Interviewer: What surface of the target, tryparedoxin from Trypanosoma brucei brucei, does this nanobody cover?

Target sequence: MSGLAKYLPGATNLLSKSGEVSLGSLVGKTVFLYFSASWCPPCRGFTPVLAEFYEKHHVAKNFEVVLISWDENESDFHDYYGKMPWLALPFDQRSTVSELGKTFGVESIPTLITINADTGAIIGTQARTRVIEDPDGANFPWPN

Starting nanobody: EVQLVESGGGVVQPGGSLRLSCAASGFTISSKDMSWVRQAPGKGPEWVSWILYVKGLTFYADSVKGRFTISRDNSKNTLYLQMNSLRPEDTALYYCATDVYYPKGFRSSSQGTLVTVSS

A model of the two together, with the target as the first chain:
């Protein structure tokens, strides 16, 4: 049972570039919840930076990113997610996005919240900054 | 108390330049991501530029890229927007802000300074 399940509705599957995946696909991984939106210019500026870090490191450092999008339009959501190489919370989960924002105290976007996928424990809340400061991931996973 | 006070607006001809300033108090400007936002008459807010506090990485809307430059002076706790090659379409109320909050917009923002570009 994934430790992320306590934050999500029971049968939640995530989008991937090759179809839906279960939360079980995240076992053993560090997971970054990426709070973002297509209408947010700072987010559009940060997403390529995060993508470069992800492509370089996600296999070796055993992590995954899950987009938590505040887009309210389904077409905008899919256009935005189409530019990303990682996973996403499905568009039909709009109420879940609001609850996640409250649960993790997300005060601004873009924000990365770092979670241990097995326990659900919060590892860190500053990864957005750390991806920029530590592009080689020398201090990954940047705990609080 | 957090305050942001901007200045430097005015009337300028097309092709002209202006520099906007945003003086911050109640927090250290280098500790927050900062934005310049503009709102043209009858339109919603438009993000024109963003600077990350970490390493000072800068971002621009396509409509201003190459013409506007965001910067900060940490010793004066002040954010700047250098606006060159101004066009009538740049006419707007310009304000500075910290952090984007969905759905609430900004944590803190200034009142705004009017920039009018007309012949």
């Amino acid at each position: 049972m994934s430790g992320l399940a306590k934050y999500l509705p029971g049968a939640t599957n995530l989008l991937s570039k090759s179809g839906e995946v279960s939360l079980g696909s995240l076992v053993g991984k560090t997971v970054f919840l990426y709070f973002s939106a297509s209408w947010c210019p700072p987010c559009r500026g940060f997403t390529p930076v995060l993508a470069e870090f992800y492509e370089k490191h996600h296999v070796a450092k055993n992590f995954e990113v899950v987009l938590i999008s505040w887009d309210e339009n389904e077409s905008d959501f899919h256009d935005y997610y189409g530019k990303m190489p990682w996973l996403a919370l499905p568009f039909d989960q709009r109420s879940t996005v609001s609850e996640l924002g409250k649960t993790f105290g997300v005060e601004s976007i873009p924000t990365l919240i770092t979670i241990n996928a097995d326990t659900g424990a919060i590892i860190g809340t500053q990864a957005r900054t750390r991806v920029i400061e530590d592009p080689d991931g020398a201090n990954f996973p940047w705990p609080n | 108390e957090v305050q942001l006070v901007e200045s430097g607006g005015g009337v300028v001809q097309p092709g002209g330049s202006l520099r906007l300033s945003c003086a911050a108090s109640g927090f250290t400007i280098s500790s927050k991501d900062m934005s310049w936002v503009r709102q043209a008459p009858g339109k919603g807010p438009e993000w024109v530029s963003w600077i990350l506090y970490v390493k000072g990485l800068t971002f621009y809307a396509d409509s201003v890229k190459g013409r506007f430059t965001i910067s900060r002076d940490n010793s004066k706790n002040t954010l700047y927007l250098q606006m060159n090659s101004l066009r009538p379409e740049d006419t707007a109320l310009y304000y500075c802000a910290t952090d984007v909050y969905y759905p609430k917009g900004f944590r803190s923002s200034s009142q705004g300074t009017l920039v009018t570009v007309s012949s």

Designer: It covers target loops bearing Trp39, Trp70 and Glu107 to Pro110, and helices bearing Pro41, Pro42, Arg128 and Ile132. Binder Val100 makes a backbone-to-backbone hydrogen bond with target Ile109, and binder Asp33 forms a salt bridge with target Arg128. Numbering is sequential along each chain, without an antibody scheme. All structures and binding effects here are computed estimates, not measurements.

Interviewer: Could p.Tyr53Pro + p.Lys55Gly + p.Lys104Arg cost the binder some of its grip?

Designer: No, the predicted grip stays about the same, and the start remains the running best. Originally, binder Tyr53 grazes target Gln126 and Thr129, while binder Lys55 hydrogen-bonds to the target's Ile132 backbone. The new pose is too uncertain to show what replaces these contacts.

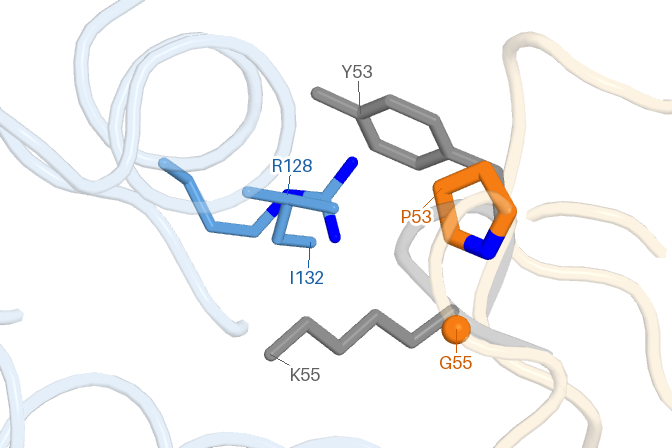
Close-up of p.Tyr53Pro + p.Lys55Gly by target Arg128 and Ile132, with the old binder overlaid on the new pose, old side chains gray, new ones orange and target residues blue. The close-ups each come from a single predicted structure, whose polar contacts are dashed; a bond that most other predictions lack is treated as absent in the text.

Interviewer: How does p.Leu57Ile + p.Val100Ile + p.Phe106Ser compare with the running best in affinity?

Designer: It is predicted to fall short. Beforehand, binder Leu57 and Val100 rest on target Ile132 and Pro42 respectively, while binder Phe106 has no consistent partner. No reliable pose emerges to explain the loss.

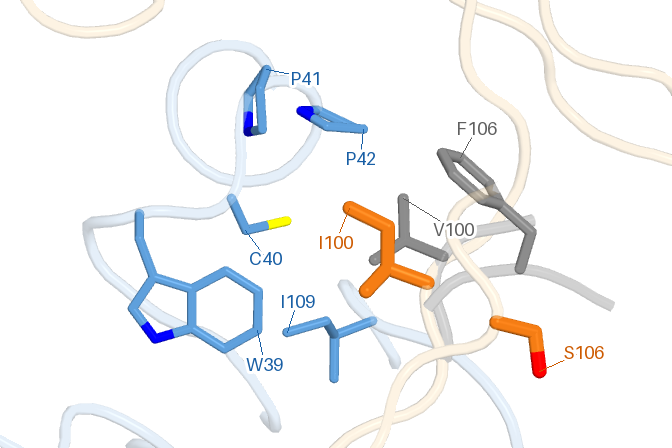
Close-up of p.Val100Ile + p.Phe106Ser by target Trp39, Pro42 and Ile109.

Interviewer: Predict the effect of p.Val100Ile alone on complex formation.

Designer: It is predicted to change little, and is not kept. Isoleucine adds a carbon while retaining valine's branched, nonpolar character, though its placement is uncertain. This suggests the previous loss involves the other substitutions or their combination with this one.

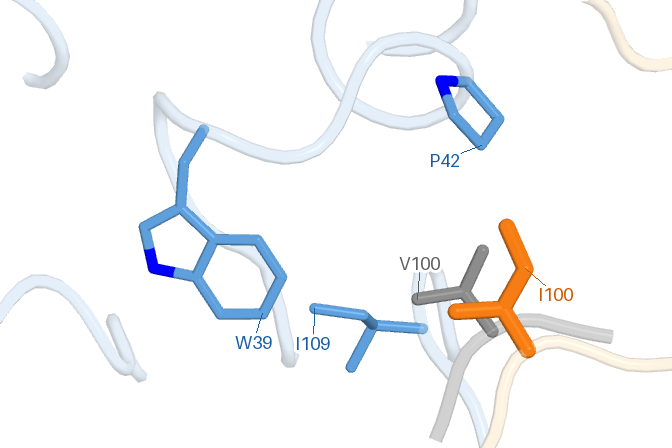
Close-up of p.Val100Ile by target Trp39, Pro42 and Ile109.

Interviewer: Estimate whether p.Leu52Glu + p.Leu57Thr + p.Val100Phe improves, impairs or maintains binding.

Designer: It likely maintains predicted binding, so the start stays. Binder Phe100 keeps the backbone hydrogen bond and lies against target Trp39 and Cys40 instead of Pro42. Binder Glu52 still reaches target Ile132, but binder Thr57 does not, and binder Arg107 loses its salt bridge to target Glu107. Gains and losses may cancel.

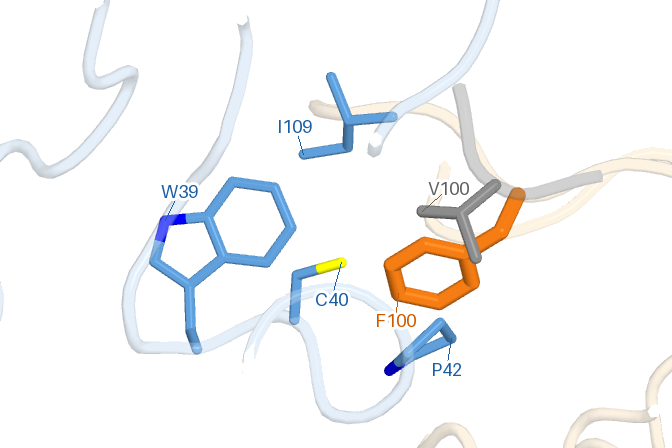
Close-up of p.Val100Phe by target Trp39, Cys40 and Ile109.

Interviewer: True or false: p.Leu52Phe + p.Leu57Tyr + p.Tyr101Leu weakens the binder.

Designer: False, it is predicted to bind more strongly and becomes the running best. Binder Phe52 and Tyr57 retain the leucines' contact with target Ile132, and the phenylalanine also reaches target Phe46. Binder residue 101 only skims the surface before and after. Aromatic rings plausibly cover this hydrophobic patch more fully, but no substitution is isolated.

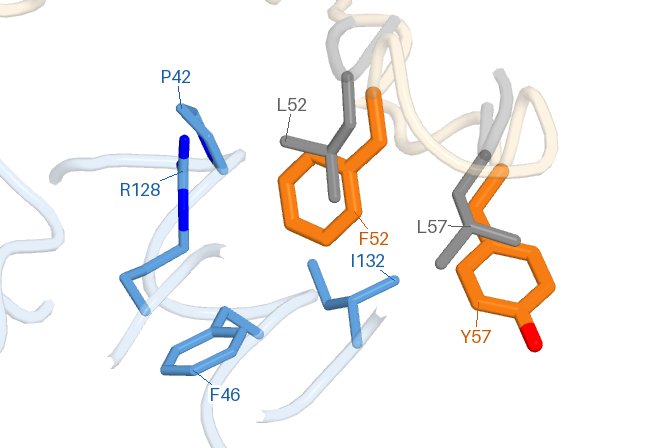
Close-up of p.Leu52Phe + p.Leu57Tyr by target Phe46 and Ile132.

Interviewer: Briefly: p.Asp33Tyr + p.Val54Ser + p.Val100Glu and binding?

Designer: Predicted binding is severely impaired, with no dependable pose. Binder Tyr33 lacks the charge that pairs with target Arg128, and binder Ser54 offers less nonpolar surface to target Ile132. Binder Glu100 brings charge where valine nestles among target Trp39, Cys40, Pro42 and Ile109. Any of these could hurt.

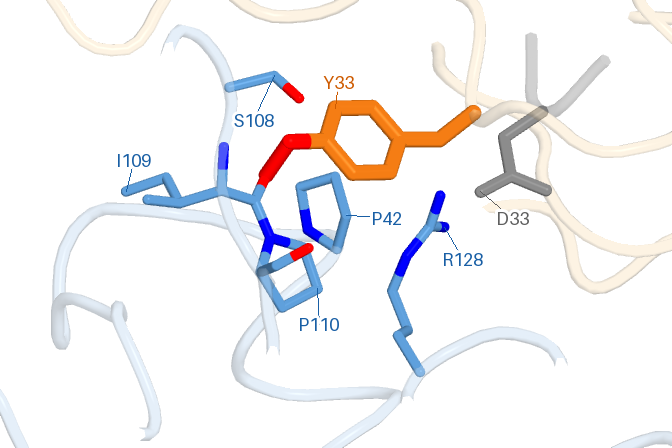
Close-up of p.Asp33Tyr by target Pro42, Pro110 and Arg128.

Interviewer: Could p.Phe52Asp + p.Lys55Gly + p.Pro103Gly loosen the grip?

Designer: Yes, the modelled grip loosens. Binder Asp52 gives up the ring's contacts with target Phe46 and Ile132. The pose shifts, and new polar contacts, including a salt bridge from binder Lys32 to target Glu107, apparently cannot compensate. Lost hydrophobic packing is a plausible cause, though the glycines may contribute.

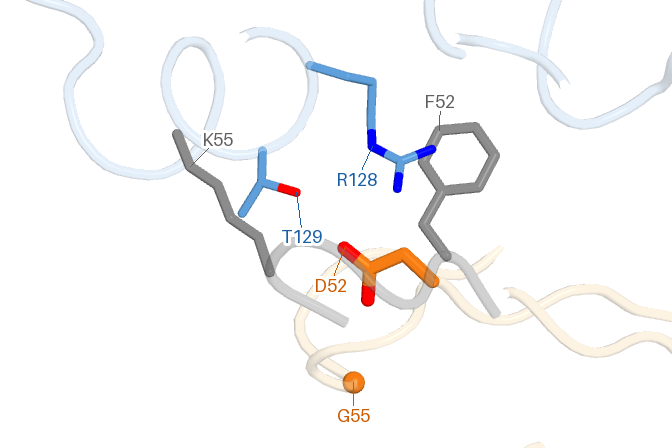
Close-up of p.Phe52Asp + p.Lys55Gly by target Arg128 and Thr129, with the old binder overlaid on the new pose.

Interviewer: How does p.Tyr53Pro + p.Lys55Gly + p.Pro103Arg compare with the running best?

Designer: It far outperforms it in predicted affinity, and all three substitutions carry forward. Binder Arg103 forms a salt bridge with target Glu72, where proline has no lasting contact. Binder Pro53 gives up tyrosine's hydrogen bond to target Glu133, but binder Trp50 gains one to the target's Pro41 backbone, and binder Asp33 and Phe52 settle against target Pro42. Since Pro53 and Gly55 also appear in the neutral first design, the arginine may matter most, although the backgrounds differ.

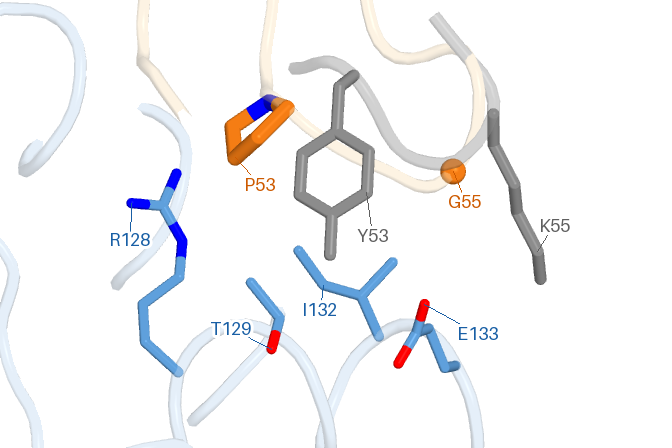
Close-up of p.Tyr53Pro + p.Lys55Gly by target Thr129, Ile132 and Glu133.

Interviewer: Predict how p.Trp50Arg + p.Pro53Ala + p.Val54Ala affects complex formation.

Designer: It is predicted to be strongly disfavored, and the binder cannot be placed reliably. In the running best, binder Trp50 leans on target Pro41, and binder Val54 on target Thr129, Ile132 and Glu133. Exchanging the ring for a flexible cation while shortening the valine may undermine both patches.

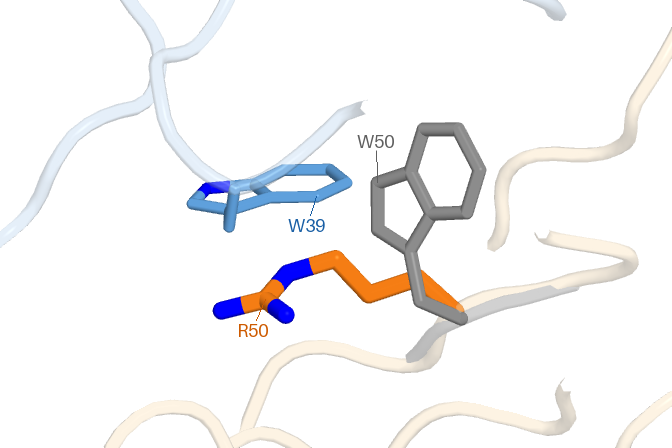
Close-up of p.Trp50Arg by target Trp39, with the old binder overlaid on the new pose.

Interviewer: Estimate what p.Trp50Phe + p.Asp99Tyr + p.Leu101Phe does to binding.

Designer: It is expected to impair it greatly. Binder Phe50 lacks the ring NH that bonds to the target's Pro41 backbone. Binder residue 99 moves from target Ser108 to Trp39, and binder Phe101 spreads over target Trp70 and Val106 to Ile109. The pose shifts, taking binder Asp33 and Phe52 off target Pro42, so the added packing may come at the expense of the central fit.

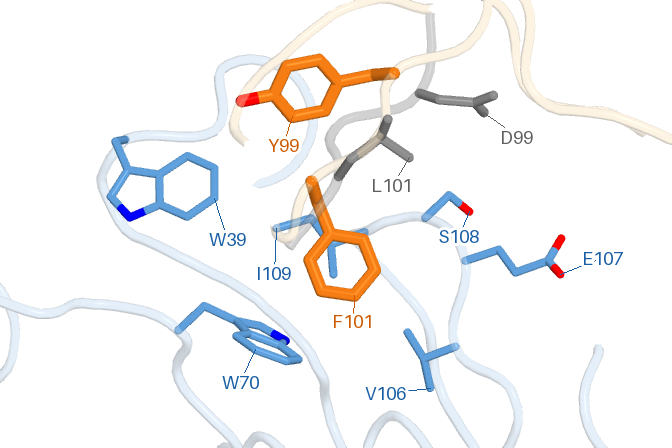
Close-up of p.Asp99Tyr + p.Leu101Phe by target Trp39, Trp70 and Ser108.

Interviewer: True or false: p.Asp33Ile makes a weaker binder.

Designer: True, it is predicted to be much weaker. Binder Asp33 touches target Pro42 and pairs with target Arg128. Isoleucine could offer packing but no charge. Its pose is unresolved, yet this lone substitution suggests that the salt bridge matters.

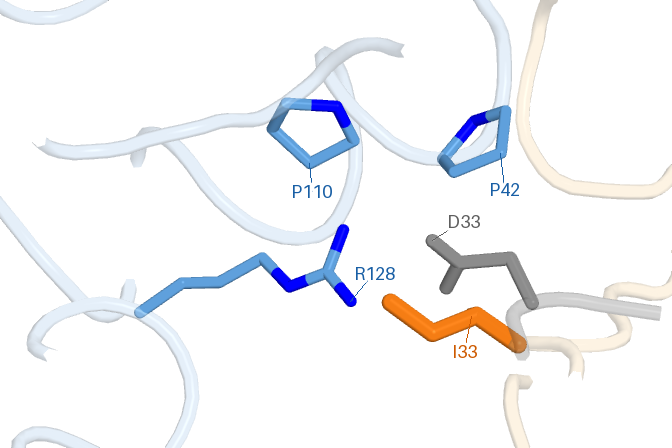
Close-up of p.Asp33Ile by target Pro42, Pro110 and Arg128.

Interviewer: Briefly: p.Phe52Tyr + p.Gly55Lys + p.Tyr57Ile and binding?

Designer: A large predicted loss. Binder Tyr52 adds hydrogen bonds to the target backbone at Pro42 and Phe46, but binder Ile57 only brushes target Ile132, whereas tyrosine covers it and Val49. Binder Lys55 finds no stable partner, and binder Trp50 loses its hydrogen bond. The new bonds may not repay the cost of burying a hydroxyl and losing packing.

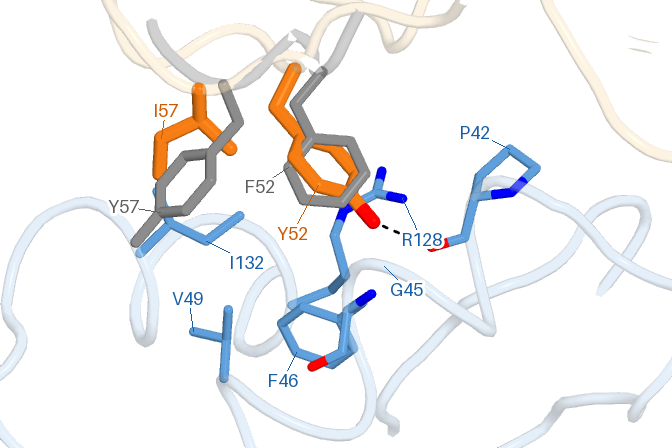
Close-up of p.Phe52Tyr + p.Tyr57Ile by target Pro42, Phe46, Val49 and Ile132.

Interviewer: Could p.Asp33Glu + p.Phe59Gln + p.Val100Trp cost some grip?

Designer: Yes, the predicted grip loosens sharply. Binder Glu33 keeps the charge but may be too long to pair well with target Arg128. Binder Gln59 replaces a ring lying on target Gly45, and binder Trp100 may crowd valine's site. Without a trustworthy pose, these remain guesses.

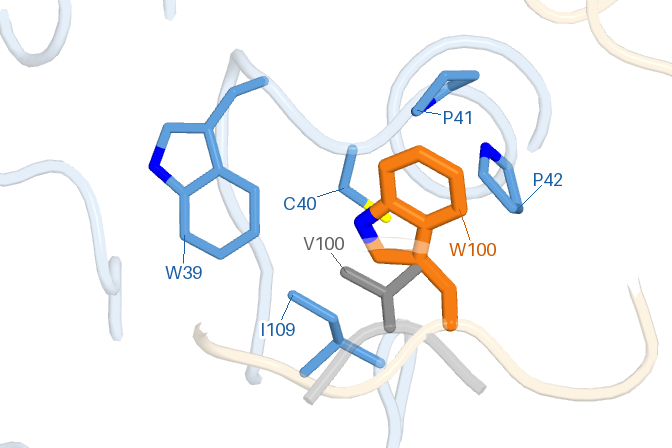
Close-up of p.Val100Trp by target Trp39, Pro42 and Ile109.

Interviewer: How does p.Val100Met compare with the running best?

Designer: Its predicted affinity falls far short, and its placement is unclear. Binder Val100 fits against target Trp39, Cys40, Pro42 and Ile109. Methionine is also hydrophobic, so that property seems insufficient. Size alone is no explanation either, since earlier designs tolerate isoleucine and, alongside other substitutions, phenylalanine. Perhaps this site disfavors a flexible, unbranched chain.

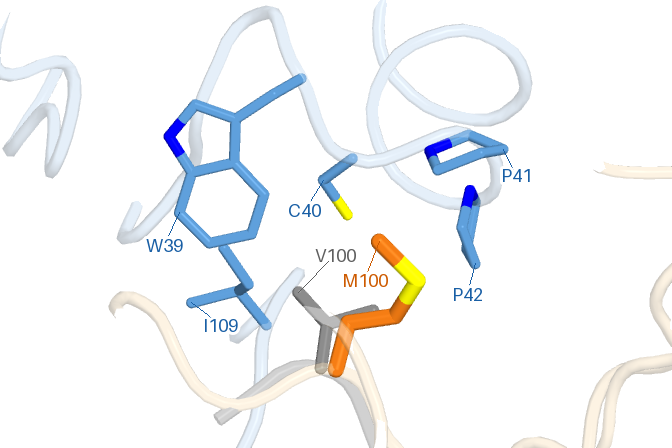
Close-up of p.Val100Met by target Trp39, Cys40, Pro42 and Ile109.

Interviewer: Predict the effect of p.Tyr102Arg on complex formation.

Designer: It is predicted to be favored, and this becomes the running best. Binder Tyr102 rests against target Trp70 and Ser98. Arginine keeps the Trp70 contact, hydrogen-bonds to Ser98 and takes over the salt bridge to target Glu72 from binder Arg103. Its long stem and charged tip seem suited to an aromatic surface beside an acid.

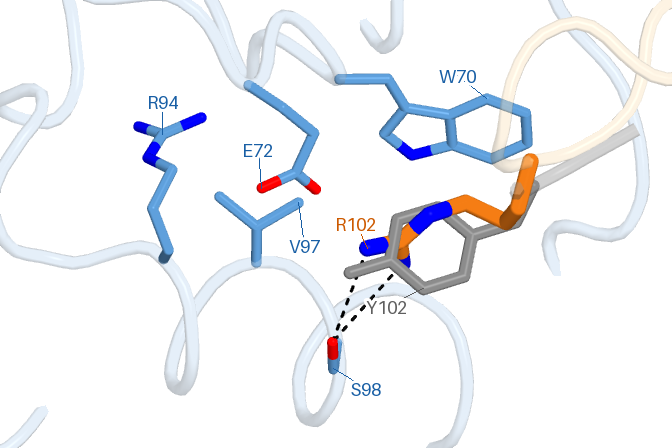
Close-up of p.Tyr102Arg by target Trp70, Glu72 and Ser98.

Interviewer: Estimate whether p.Trp50Leu improves, impairs or maintains binding.

Designer: It is expected to impair binding, so tryptophan stays. Binder Leu50 still meets target Pro42 but loses both the packing and the backbone hydrogen bond at target Pro41. Binder Phe106 now touches that proline, while binder Arg102 loses its salt bridge. The position seems to need tryptophan's breadth, its hydrogen-bond donor, or both.

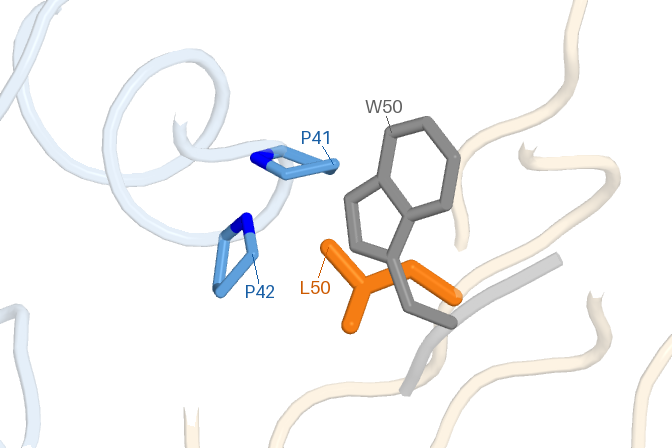
Close-up of p.Trp50Leu by target Pro41 and Pro42.

Interviewer: Which design is best overall?

Designer: The one carrying p.Leu52Phe + p.Tyr53Pro + p.Lys55Gly + p.Leu57Tyr + p.Tyr101Leu + p.Tyr102Arg + p.Pro103Arg. It is predicted to bind far better than the start, with a confidently modelled interface.

Its sequence: EVQLVESGGGVVQPGGSLRLSCAASGFTISSKDMSWVRQAPGKGPEWVSWIFPVGGYTFYADSVKGRFTISRDNSKNTLYLQMNSLRPEDTALYYCATDVLRRKGFRSSSQGTLVTVSS

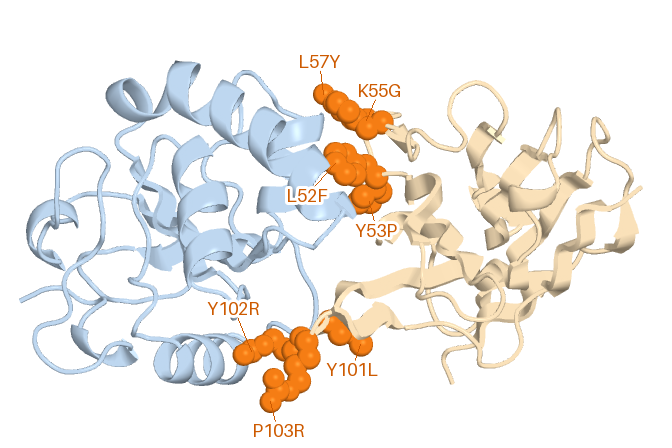
The whole final complex, with the target pale blue, the binder pale orange and side chains that differ from the start as orange spheres.

Interviewer: What does this target want from a binder?

Designer: The predictions favor a nonpolar center flanked by matched charges. On the binder, that means Trp50 against target Pro41 and Pro42, Phe52 and Tyr57 over the target's Phe46, Val49 and Ile132 patch, and compact Val100 bonded through its backbone to target Ile109. Binder Asp33 suits target Arg128, and an arginine at binder position 102 suits target Trp70, Glu72 and Ser98.

They disfavor isoleucine at binder position 33, leucine at 50 and methionine at 100. Less certainly, because those substitutions come in groups, they disfavor trading the rings at 50, 52 and 57 for charged or smaller side chains, and gaining contacts at the price of disturbing the fit around target Pro41 and Pro42.